# A nanobody against a MIP18 family-like protein

The target is a MIP18 family-like domain-containing protein from Chloroflexota.

Target sequence: MSLEATLREQILLRLVQVIDPETGVDVLRMQLVEDLEVDEATGTVSYRFRPSSPLCPLALSLATDIKHAIAGIPGVHQQHITVTNYVRAEDLTQIINQDEA

Starting nanobody, numbered sequentially along the chain: DVQLVESGGGLVQPGGSLRLSCAYSGSISSKSLMDWYRQAPGKERELVAGILMRGKDSADSTNYADSVKGRFTISRDSAKNTVYLQMNSLKPEDTAVYYCNALQSIRGRLEQYWGQGTQVTVSS

This is the structural model for those sequences.
């Protein structure tokens, strides 16, 4: 256990545990999370979610799992997520951010 | 609890039409994403059509897979808590189990639900 891990480091540790069930590879190695930015003082986390293909059948489930993994970290208070490379990018972006301040 | 129940599947000849219904119960928000997927034997589940419901005073957003554009139409009737998939000019390659899916946010937590599926068979 690291008592000195930054919020960014904690996020990365959680994301390596989120596995794409089609590949068996974590979402970071798959490069599904891009441009991760963390404001440690406010607990605001921003990133791009980029499915590996525009028709990814797991896009909704993976976006959900990523958001929940980050939300479970003490000190994270809100997330701002942009979906790219997906046929439903605009619609998914709207839903996934609906209740964020 | 939330339930999604598909109906309207069946056997139809090529060139025919069917309308699938996805009735939803529970606390599905009037601002949610509702999709139809299909899965043919031995194939992966694929997106067919989706609708983003934006409440009563805003236009919905719809998307279609290229293979069904111009033949299928997704719509909703919020008074009946139902999303429809109108399928025209059906082809044998449309044969599949069709599934309804919903995604919504409740106080920042995403919830996804699946229906049980309804069989569509296009055969002469």
């Amino acid at each position: 256990m690291s008592l000195e891990a930054t919020l960014r480091e904690q996020i990365l540790l959680r994301l390596v545990q989120v596995i794409d069930p089609e590949t068996g590879v974590d979402v970071l190695r798959m490069q599904l999370v891009e441009d991760l930015e963390v404001d440690e003082a406010t607990g605001t986390v921003s990133y791009r979610f980029r499915p590996s293909s525009p028709l990814c059948p797991l896009a909704l489930s993976l976006a959900t799992d990523i958001k929940h993994a980050i939300a479970g970290i003490p000190g994270v208070h809100q997330q701002h997520i942009t979906v790219t490379n997906y046929v439903r990018a605009e619609d998914l972006t709207q839903i996934i951010n609906q209740d964020e301040a | 609890d939330v339930q999604l129940v598909e109906s309207g599947g069946g056997l139809v000849q090529p060139g025919g039409s069917l309308r699938l219904s996805c009735a939803y119960s529970g606390s599905i928000s009037s601002k949610s994403l509702m999709d139809w997927y299909r899965q043919a034997p031995g194939k992966e589940r694929e997106l067919v059509a989706g609708i983003l419901m934006r409440g009563k005073d805003s236009a919905d957003s719809t998307n279609y897979a290229d293979s069904v554009k111009g033949r299928f139409t997704i719509s909703r009737d919020s008074a009946k808590n139902t999303v429809y998939l109108q399928m025209n000019s059906l082809k044998p390659e449309d044969t599949a189990v069709y599934y309804c899916n919903a995604l919504q946010s409740i106080r920042g937590r995403l919830e996804q639900y699946w229906g049980q599926g309804t069989q569509v068979t296009v055969s002469s």

All structures and effects on binding are a prediction model's estimates, not measurements.

## 1. Positions 52 and 112

The first variant substitutes L to F at position 52 (CDR2) and Q to L at position 112 (CDR3). The binder's L52 lies against target D91, Q94 and I95, and its Q112 hydrogen-bonds to target S61.

Predicted binding is stronger, and this variant becomes the reference for comparison. F52 keeps the same partners, while L112 trades the hydrogen bond for packing against target L60 and S61. Either may help by burying more nonpolar surface.

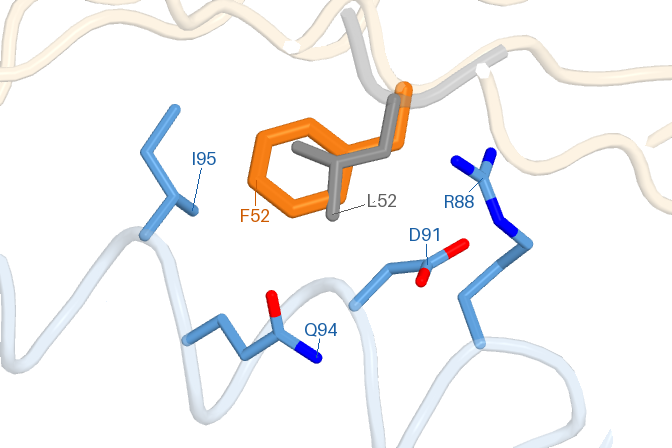
L to F at position 52 beside target D91, Q94 and I95, with the old side chain gray, the new one orange and target residues blue. In every panel, a dashed line is a polar contact in that particular model; the text counts only contacts that most of the models share.

## 2. Positions 33 and 105

The substitutions are L to M at position 33 (CDR1), which touches target D91, L92 and I95, and S to N at position 105 (CDR3), which touches target Q98.

Predicted affinity is essentially unchanged, so the reference stays. M33 additionally reaches target L60 and R88, and N105 hydrogen-bonds to the backbone of target I95 and Q98. Losses elsewhere, including the bond from binder G108 to target D99, may offset these gains.

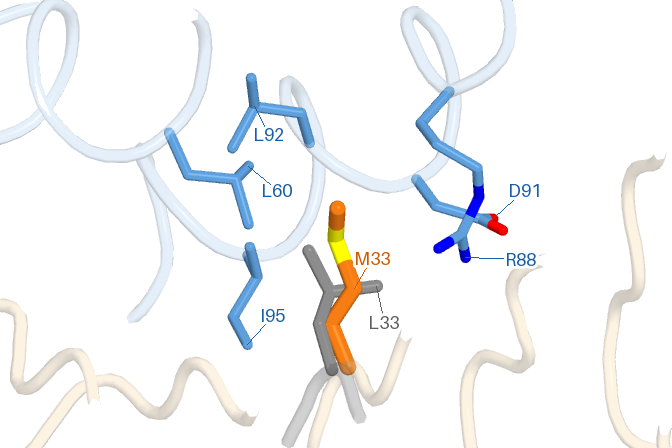
L to M at position 33, with target L60, R88, D91, L92 and I95.

## 3. Positions 32, 105 and 110

This variant combines S to I at position 32 (CDR1), S to N at position 105 and L to F at position 110 (CDR3). S32 grazes target I95, and S105 touches target Q98. L110 sits among target T64, K67 and I96, its backbone bonded to target H68.

Predicted binding is weaker. I32 still only grazes target I95, N105 bonds to the target backbone, and F110 adds contact with I95. However, binder R107 and G108 lose their backbone bonds to target D99 and K67. The bulkier ring may displace CDR3, though its effect is not isolated.

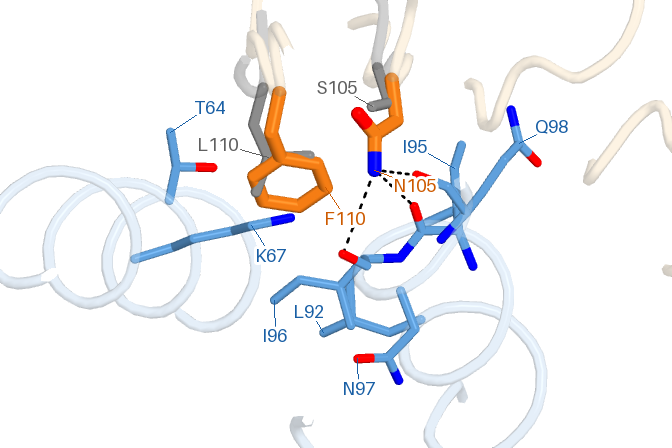
L to F at position 110 and S to N at position 105, with target T64, K67, I95, I96 and Q98.

## 4. Positions 35, 103 and 110

Here the binder takes D to G at position 35 (CDR1), L to V at position 103 (CDR3) and L to D at position 110. D35 forms a salt bridge with target R88, L103 touches target L60 and I95, and L110 lies between two target helices.

Predicted affinity falls sharply, and no reliable complex emerges. Removing a salt bridge, shortening a hydrophobic side chain and placing a charge beside target I96 could each contribute.

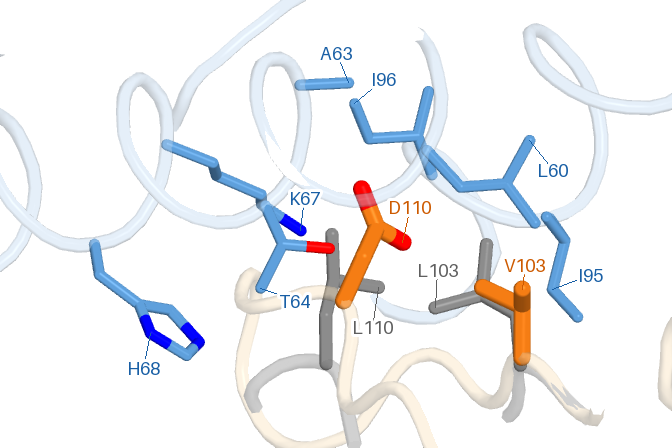
L to D at position 110 and L to V at position 103, overlaid on the earlier pose near target L60, T64, K67, I95 and I96.

## 5. Positions 33, 55, 105 and 111

L to M at position 33 and S to N at position 105 return, with G to R at position 55 (CDR2) and E to Y at position 111 (CDR3). L33 and S105 touch the target between D91 and Q98, whereas G55 and E111 make no lasting contact.

The combination is predicted to be advantageous, and it becomes the reference. M33 and N105 behave much as in variant 2, and binder Y37 hydrogen-bonds to target Y86, as it does there. That comparison points to R55, Y111 or both, yet neither steadily touches the target. Their more positive net charge might suit this acidic protein.

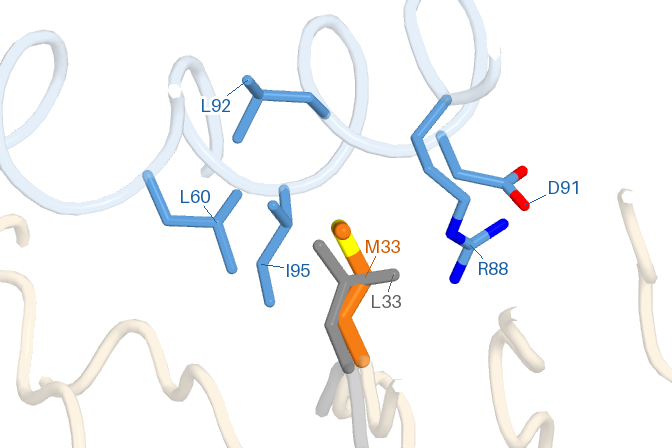
L to M at position 33 amid target L60, R88, D91, L92 and I95.

## 6. Positions 52, 54 and 101

The substitutions are F to I at position 52, R to K at position 54 (CDR2) and N to R at position 101 (CDR3). F52 covers target D91, Q94 and I95, and N101 brushes target L60. R54 forms a salt bridge with target D91 and a hydrogen bond with Q94.

Predicted binding is much weaker, with no dependable pose. Isoleucine lacks the ring's flat face, lysine offers fewer hydrogen-bonding directions than arginine, and R101 may crowd the interface.

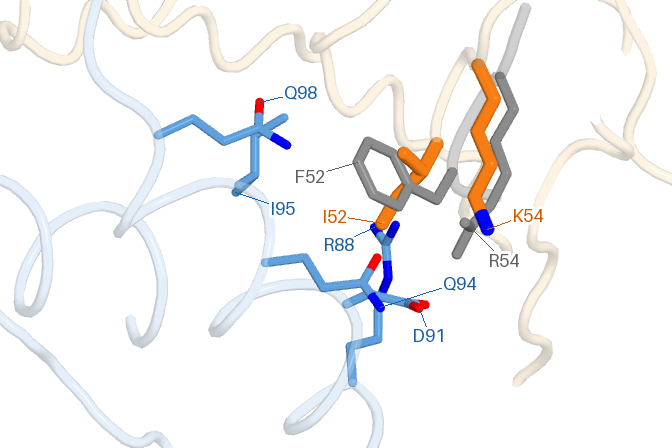
F to I at position 52 and R to K at position 54, with target D91, Q94 and I95.

## 7. Positions 50, 105 and 112

This variant carries G to F at position 50 (CDR2), N to M at position 105 and L to F at position 112. G50 just meets target R88, N105 bonds to the backbone of target I95 and Q98, and L112 rests on target L60 and S61.

The set is predicted to be severely damaging, leaving the binder's placement uncertain. Methionine cannot reproduce the amide's hydrogen bonds, and either ring may lack room.

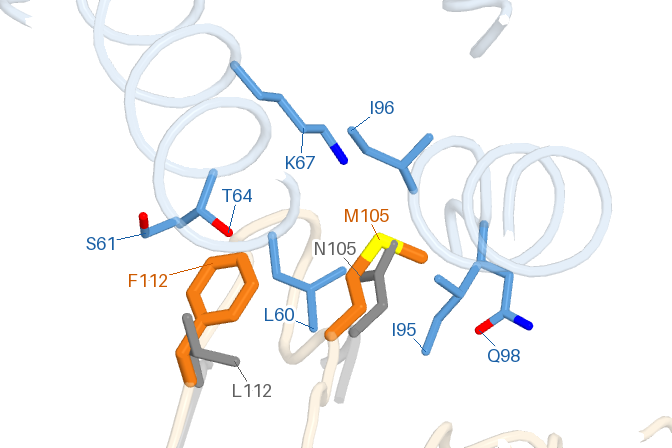
N to M at position 105 and L to F at position 112, superimposed on the earlier pose with target L60, S61, I95 and Q98.

## 8. Positions 50, 54, 108 and 112

G to L at position 50 and R to K at position 54 accompany G to D at position 108 (CDR3) and L to F at position 112. In that order, the original residues graze target R88, engage target D91 and Q94, bond through the backbone to target K67, and touch target L60 and S61.

Predicted affinity falls steeply, and the model settles on no complex. Replacing glycines may cause crowding or backbone strain, and D108 could also be repelled by target D99.

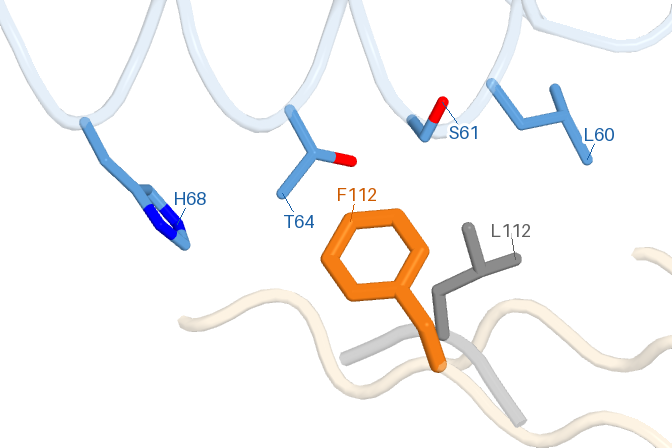
L to F at position 112, placed on the earlier pose beside target L60, S61 and T64.

## 9. Positions 31, 52, 54 and 110

The binder receives K to F at position 31 (CDR1), F to V at position 52, R to L at position 54 and L to N at position 110. K31 skims target I95 and Q98, F52 and R54 share target D91 and Q94, and L110 contacts target T64, K67 and I96.

Predicted binding is far weaker, without a credible pose. Plausible costs include less packing at position 52, no salt bridge at position 54 and a polar amide in leucine's place.

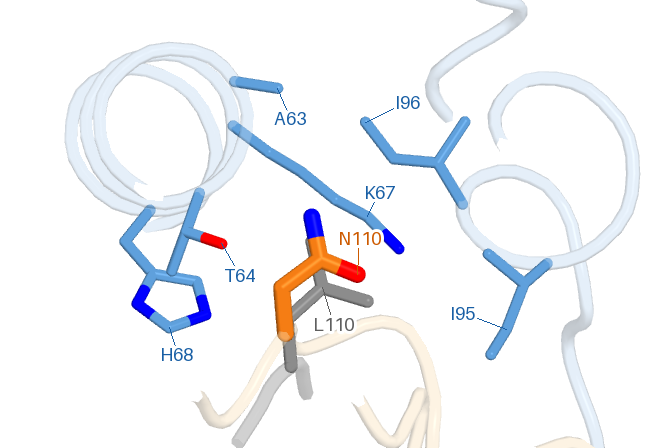
L to N at position 110, overlaid on the earlier pose among target T64, K67, H68 and I96.

## 10. Positions 105 and 110

This variant pairs N to M at position 105 with L to Y at position 110. N105 holds the backbone of target I95 and Q98, while L110 nestles against target T64, K67 and I96.

The pair is predicted to be highly damaging, and no trustworthy complex forms. With both substitutions in CDR3, lost hydrogen bonds and an oversized ring may together unseat the loop.

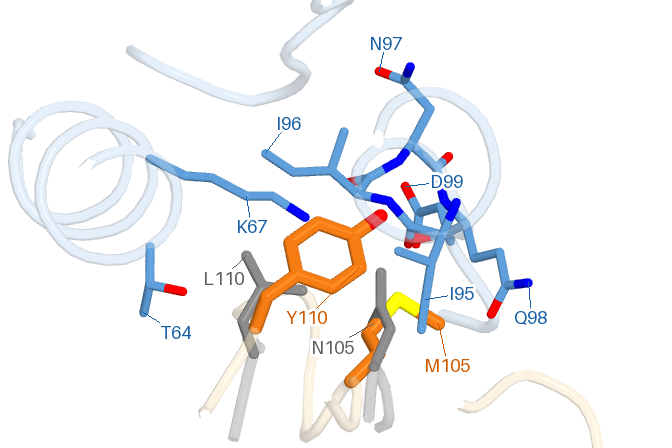
L to Y at position 110 and N to M at position 105, set on the earlier pose with target T64, K67, I95, I96 and Q98.

## 11. Positions 31, 103, 107 and 110

The substitutions are K to V at position 31, L to P at position 103, R to M at position 107 (CDR3) and L to F at position 110. K31 and R107 only brush the target, at I95 and Q98 and at E100 respectively. L103 touches target L60 and I95, and L110 touches target T64, K67 and I96.

Predicted affinity falls heavily, and the pose is unresolved. F110 permits a complex in variant 3, so the other substitutions probably contribute. Proline is a natural suspect, since it removes a backbone NH and restricts the chain.

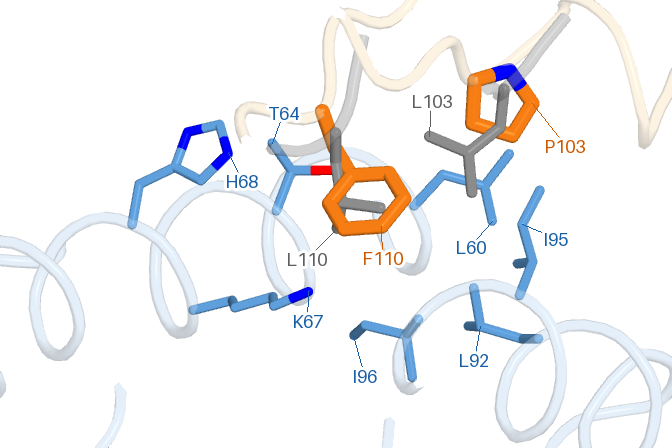
L to F at position 110 and L to P at position 103, superimposed on the earlier pose near target L60, T64, K67, I95 and I96.

## 12. Positions 35, 54, 108 and 112

D to H at position 35 and R to L at position 54 come with G to K at position 108 and L to I at position 112. D35 and R54 form salt bridges with target R88 and D91 respectively. G108 bonds to target K67, and L112 lies on target L60 and S61.

Predicted binding is greatly weakened, with no convincing pose. Losing both charge pairings is a likely cause, so little can be concluded about K108 or I112.

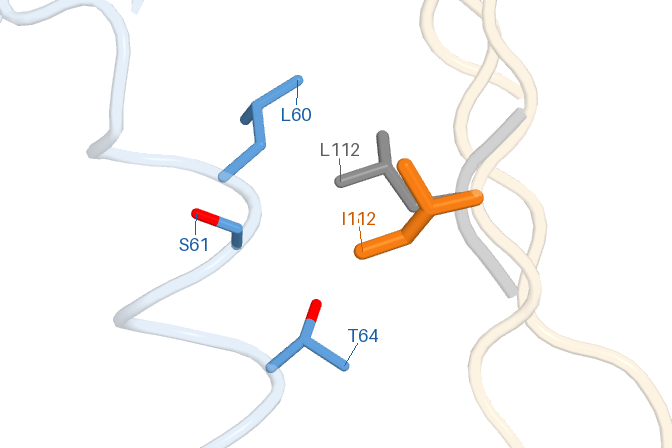
L to I at position 112, placed on the earlier pose with target L60, S61 and T64.

## 13. Positions 32, 53 and 58

This variant introduces S to A at position 32 and, in CDR2, M to R at position 53 and S to I at position 58. S32 grazes target I95, and the other two have no persistent target partner.

Predicted affinity rises, making this the reference. None of the new side chains steadily contacts the target. Binder R54, however, gains a salt bridge with target E90 and packs against Q94, giving up a hydrogen bond to that residue. The substitutions may act indirectly, through the shape of CDR2 or added positive charge.

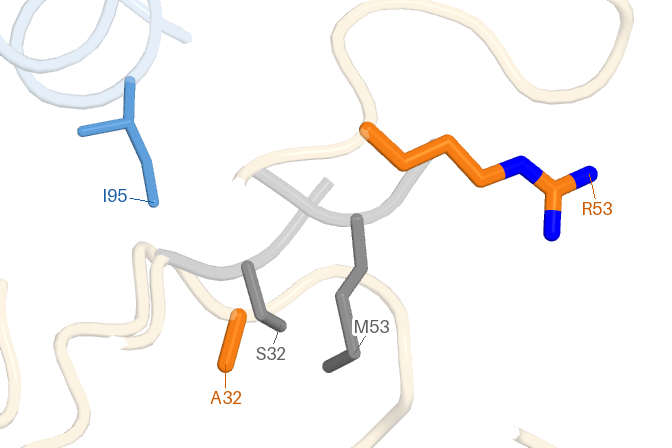
S to A at position 32 and M to R at position 53, shown with target I95.

## 14. Positions 33, 35, 108 and 110

The binder takes M to N at position 33, D to E at position 35, G to K at position 108 and L to F at position 110. M33 spans target L60, R88, D91, L92 and I95, and D35 pairs with target R88. G108 and L110 both meet target K67.

These substitutions are predicted to be very damaging, and no reliable pose remains. Asparagine probably suits the largely nonpolar site poorly, and glutamate keeps the charge but may overreach. The CDR3 substitutions could add to the cost.

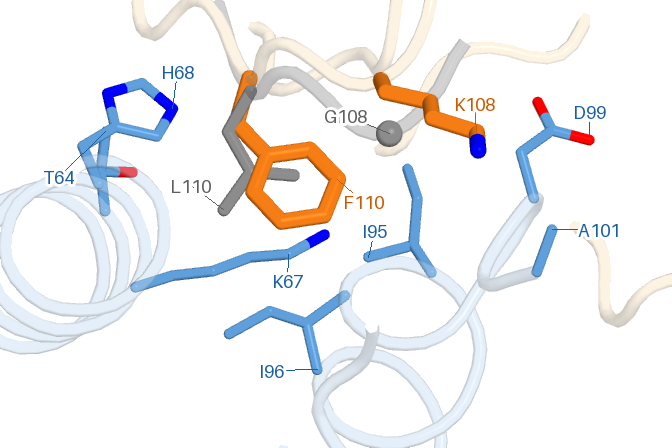
L to F at position 110 and G to K at position 108, overlaid on the earlier pose with target T64, K67, I96 and D99.

## 15. Positions 54 and 108

The substitutions are R to V at position 54 and G to T at position 108. R54 forms salt bridges with target E90 and D91 and also contacts Q94, while the G108 backbone bonds to target K67.

Predicted binding is weaker. V54 retains only packing against target Q94, whereas T108 keeps its backbone bond and adds contact with target D99. The missing salt bridges are the likelier explanation.

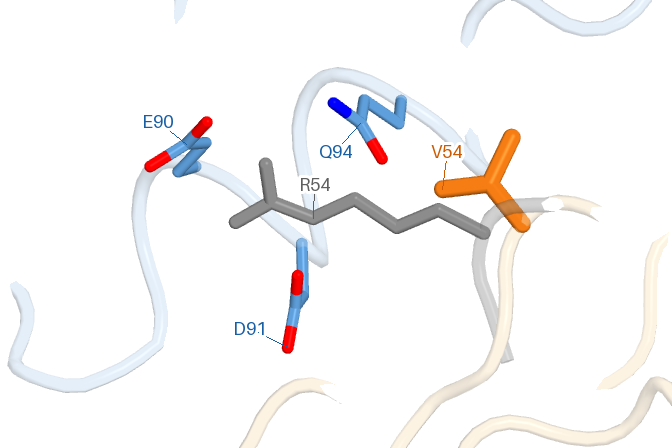
R to V at position 54, facing target E90, D91 and Q94.

## 16. Positions 105, 107, 108 and 110

Within CDR3, this variant has N to P at position 105, R to G at position 107, G to D at position 108 and L to F at position 110. The original residues hydrogen-bond, in order, to target I95 and Q98, to D99, to K67 and to H68.

Predicted affinity falls a long way, although a complex still forms. All those hydrogen bonds disappear. P105 and F110 pack against the target, but G107 and D108 lose steady contact. Packing apparently cannot replace this network, which mostly involves backbone atoms.

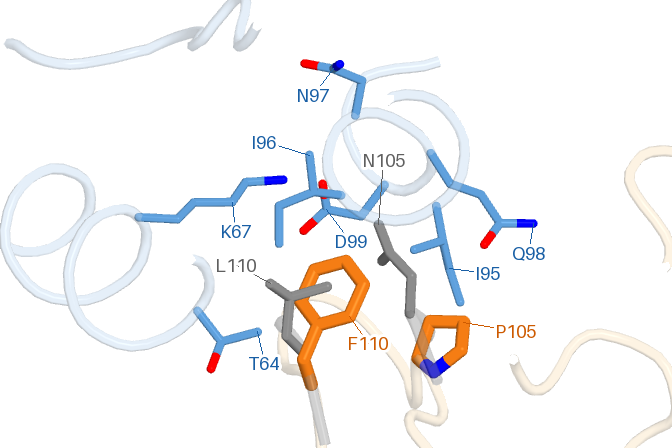
L to F at position 110 and N to P at position 105, with target T64, K67, I95, I96 and Q98.

## 17. Positions 33 and 52

M to L at position 33 and F to L at position 52 restore the starting residues. M33 touches target L60, R88, D91, L92 and I95, and F52 touches target D91, Q94 and I95.

Predicted binding is much weaker. L33 misses target L60 and L92, L52 misses I95, and binder Y37 loses its bond to target Y86. The original pair probably covers this hydrophobic patch more fully, though their separate contributions are unknown.

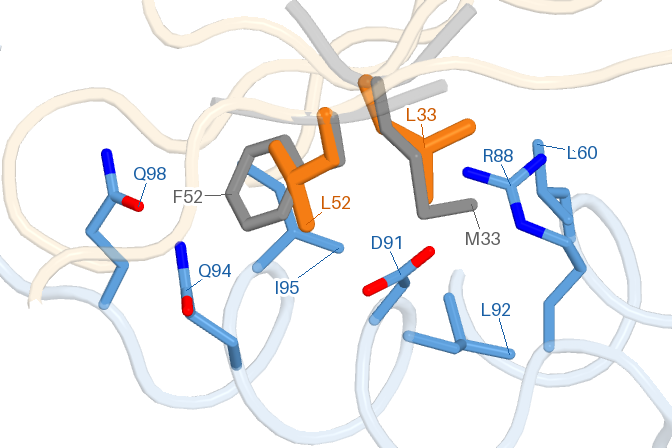
M to L at position 33 and F to L at position 52, with target L60, D91, L92, Q94 and I95.

## 18. Positions 50, 51, 54 and 112

This variant combines G to L at position 50, I to F at position 51 (CDR2), R to K at position 54 and L to F at position 112. G50 grazes target R88, to which the I51 backbone bonds. R54 engages target E90, D91 and Q94, and L112 touches target L60 and S61.

The set is predicted to be strongly damaging, with no dependable complex. Bulk near target R88 may be responsible, but L50, K54 and F112 also occur together in variant 8 and cannot be separated.

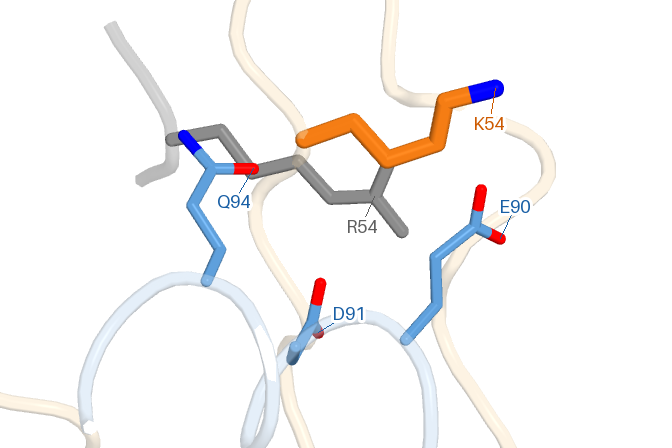
R to K at position 54, set on the earlier pose opposite target E90, D91 and Q94.

## The resulting design

Variant 13 is the best overall, carrying forward the substitutions of variants 1 and 5 alongside its own. Its interface is modelled with confidence, and its predicted binding is far stronger than that of the starting nanobody.

Final sequence: DVQLVESGGGLVQPGGSLRLSCAYSGSISSKAMMDWYRQAPGKERELVAGIFRRRKDIADSTNYADSVKGRFTISRDSAKNTVYLQMNSLKPEDTAVYYCNALQNIRGRLYLYWGQGTQVTVSS

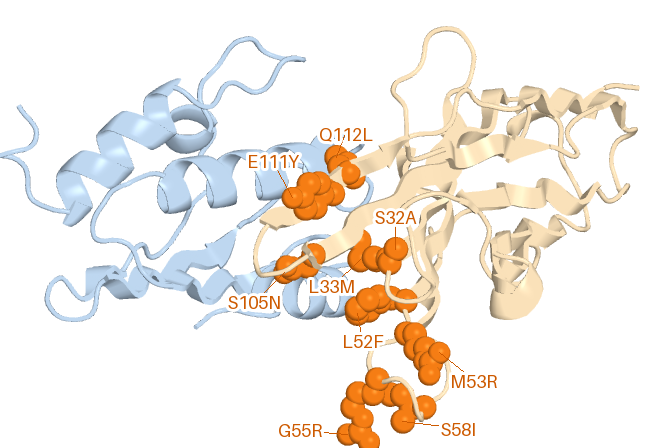
The final complex, with the target pale blue, the binder pale orange and side chains that differ from the start as orange spheres.

## What the predictions favor

The predictions favor close nonpolar coverage of the target helices bearing L60 and I95. On the binder, this means flexible methionine at position 33, aromatic phenylalanine at position 52, and leucine at positions 103, 110 and 112.

Complementary polar groups surround that core. Binder D35 pairs with target R88, R54 with target E90 and D91, and N105 with the target backbone at I95 and Q98. The CDR3 backbone bonds to target K67, H68 and D99, while framework residues Y37, L47 and N63 engage target Y86 to R88. Both later improvements add an arginine outside the contact surface, so extra positive charge may help.

The predictions disfavor aromatic or polar residues at position 110, bulk at position 50, proline in CDR3, and replacement of D35, R54 or G108. Because every variant combines substitutions, these preferences are inferences from groups of changes.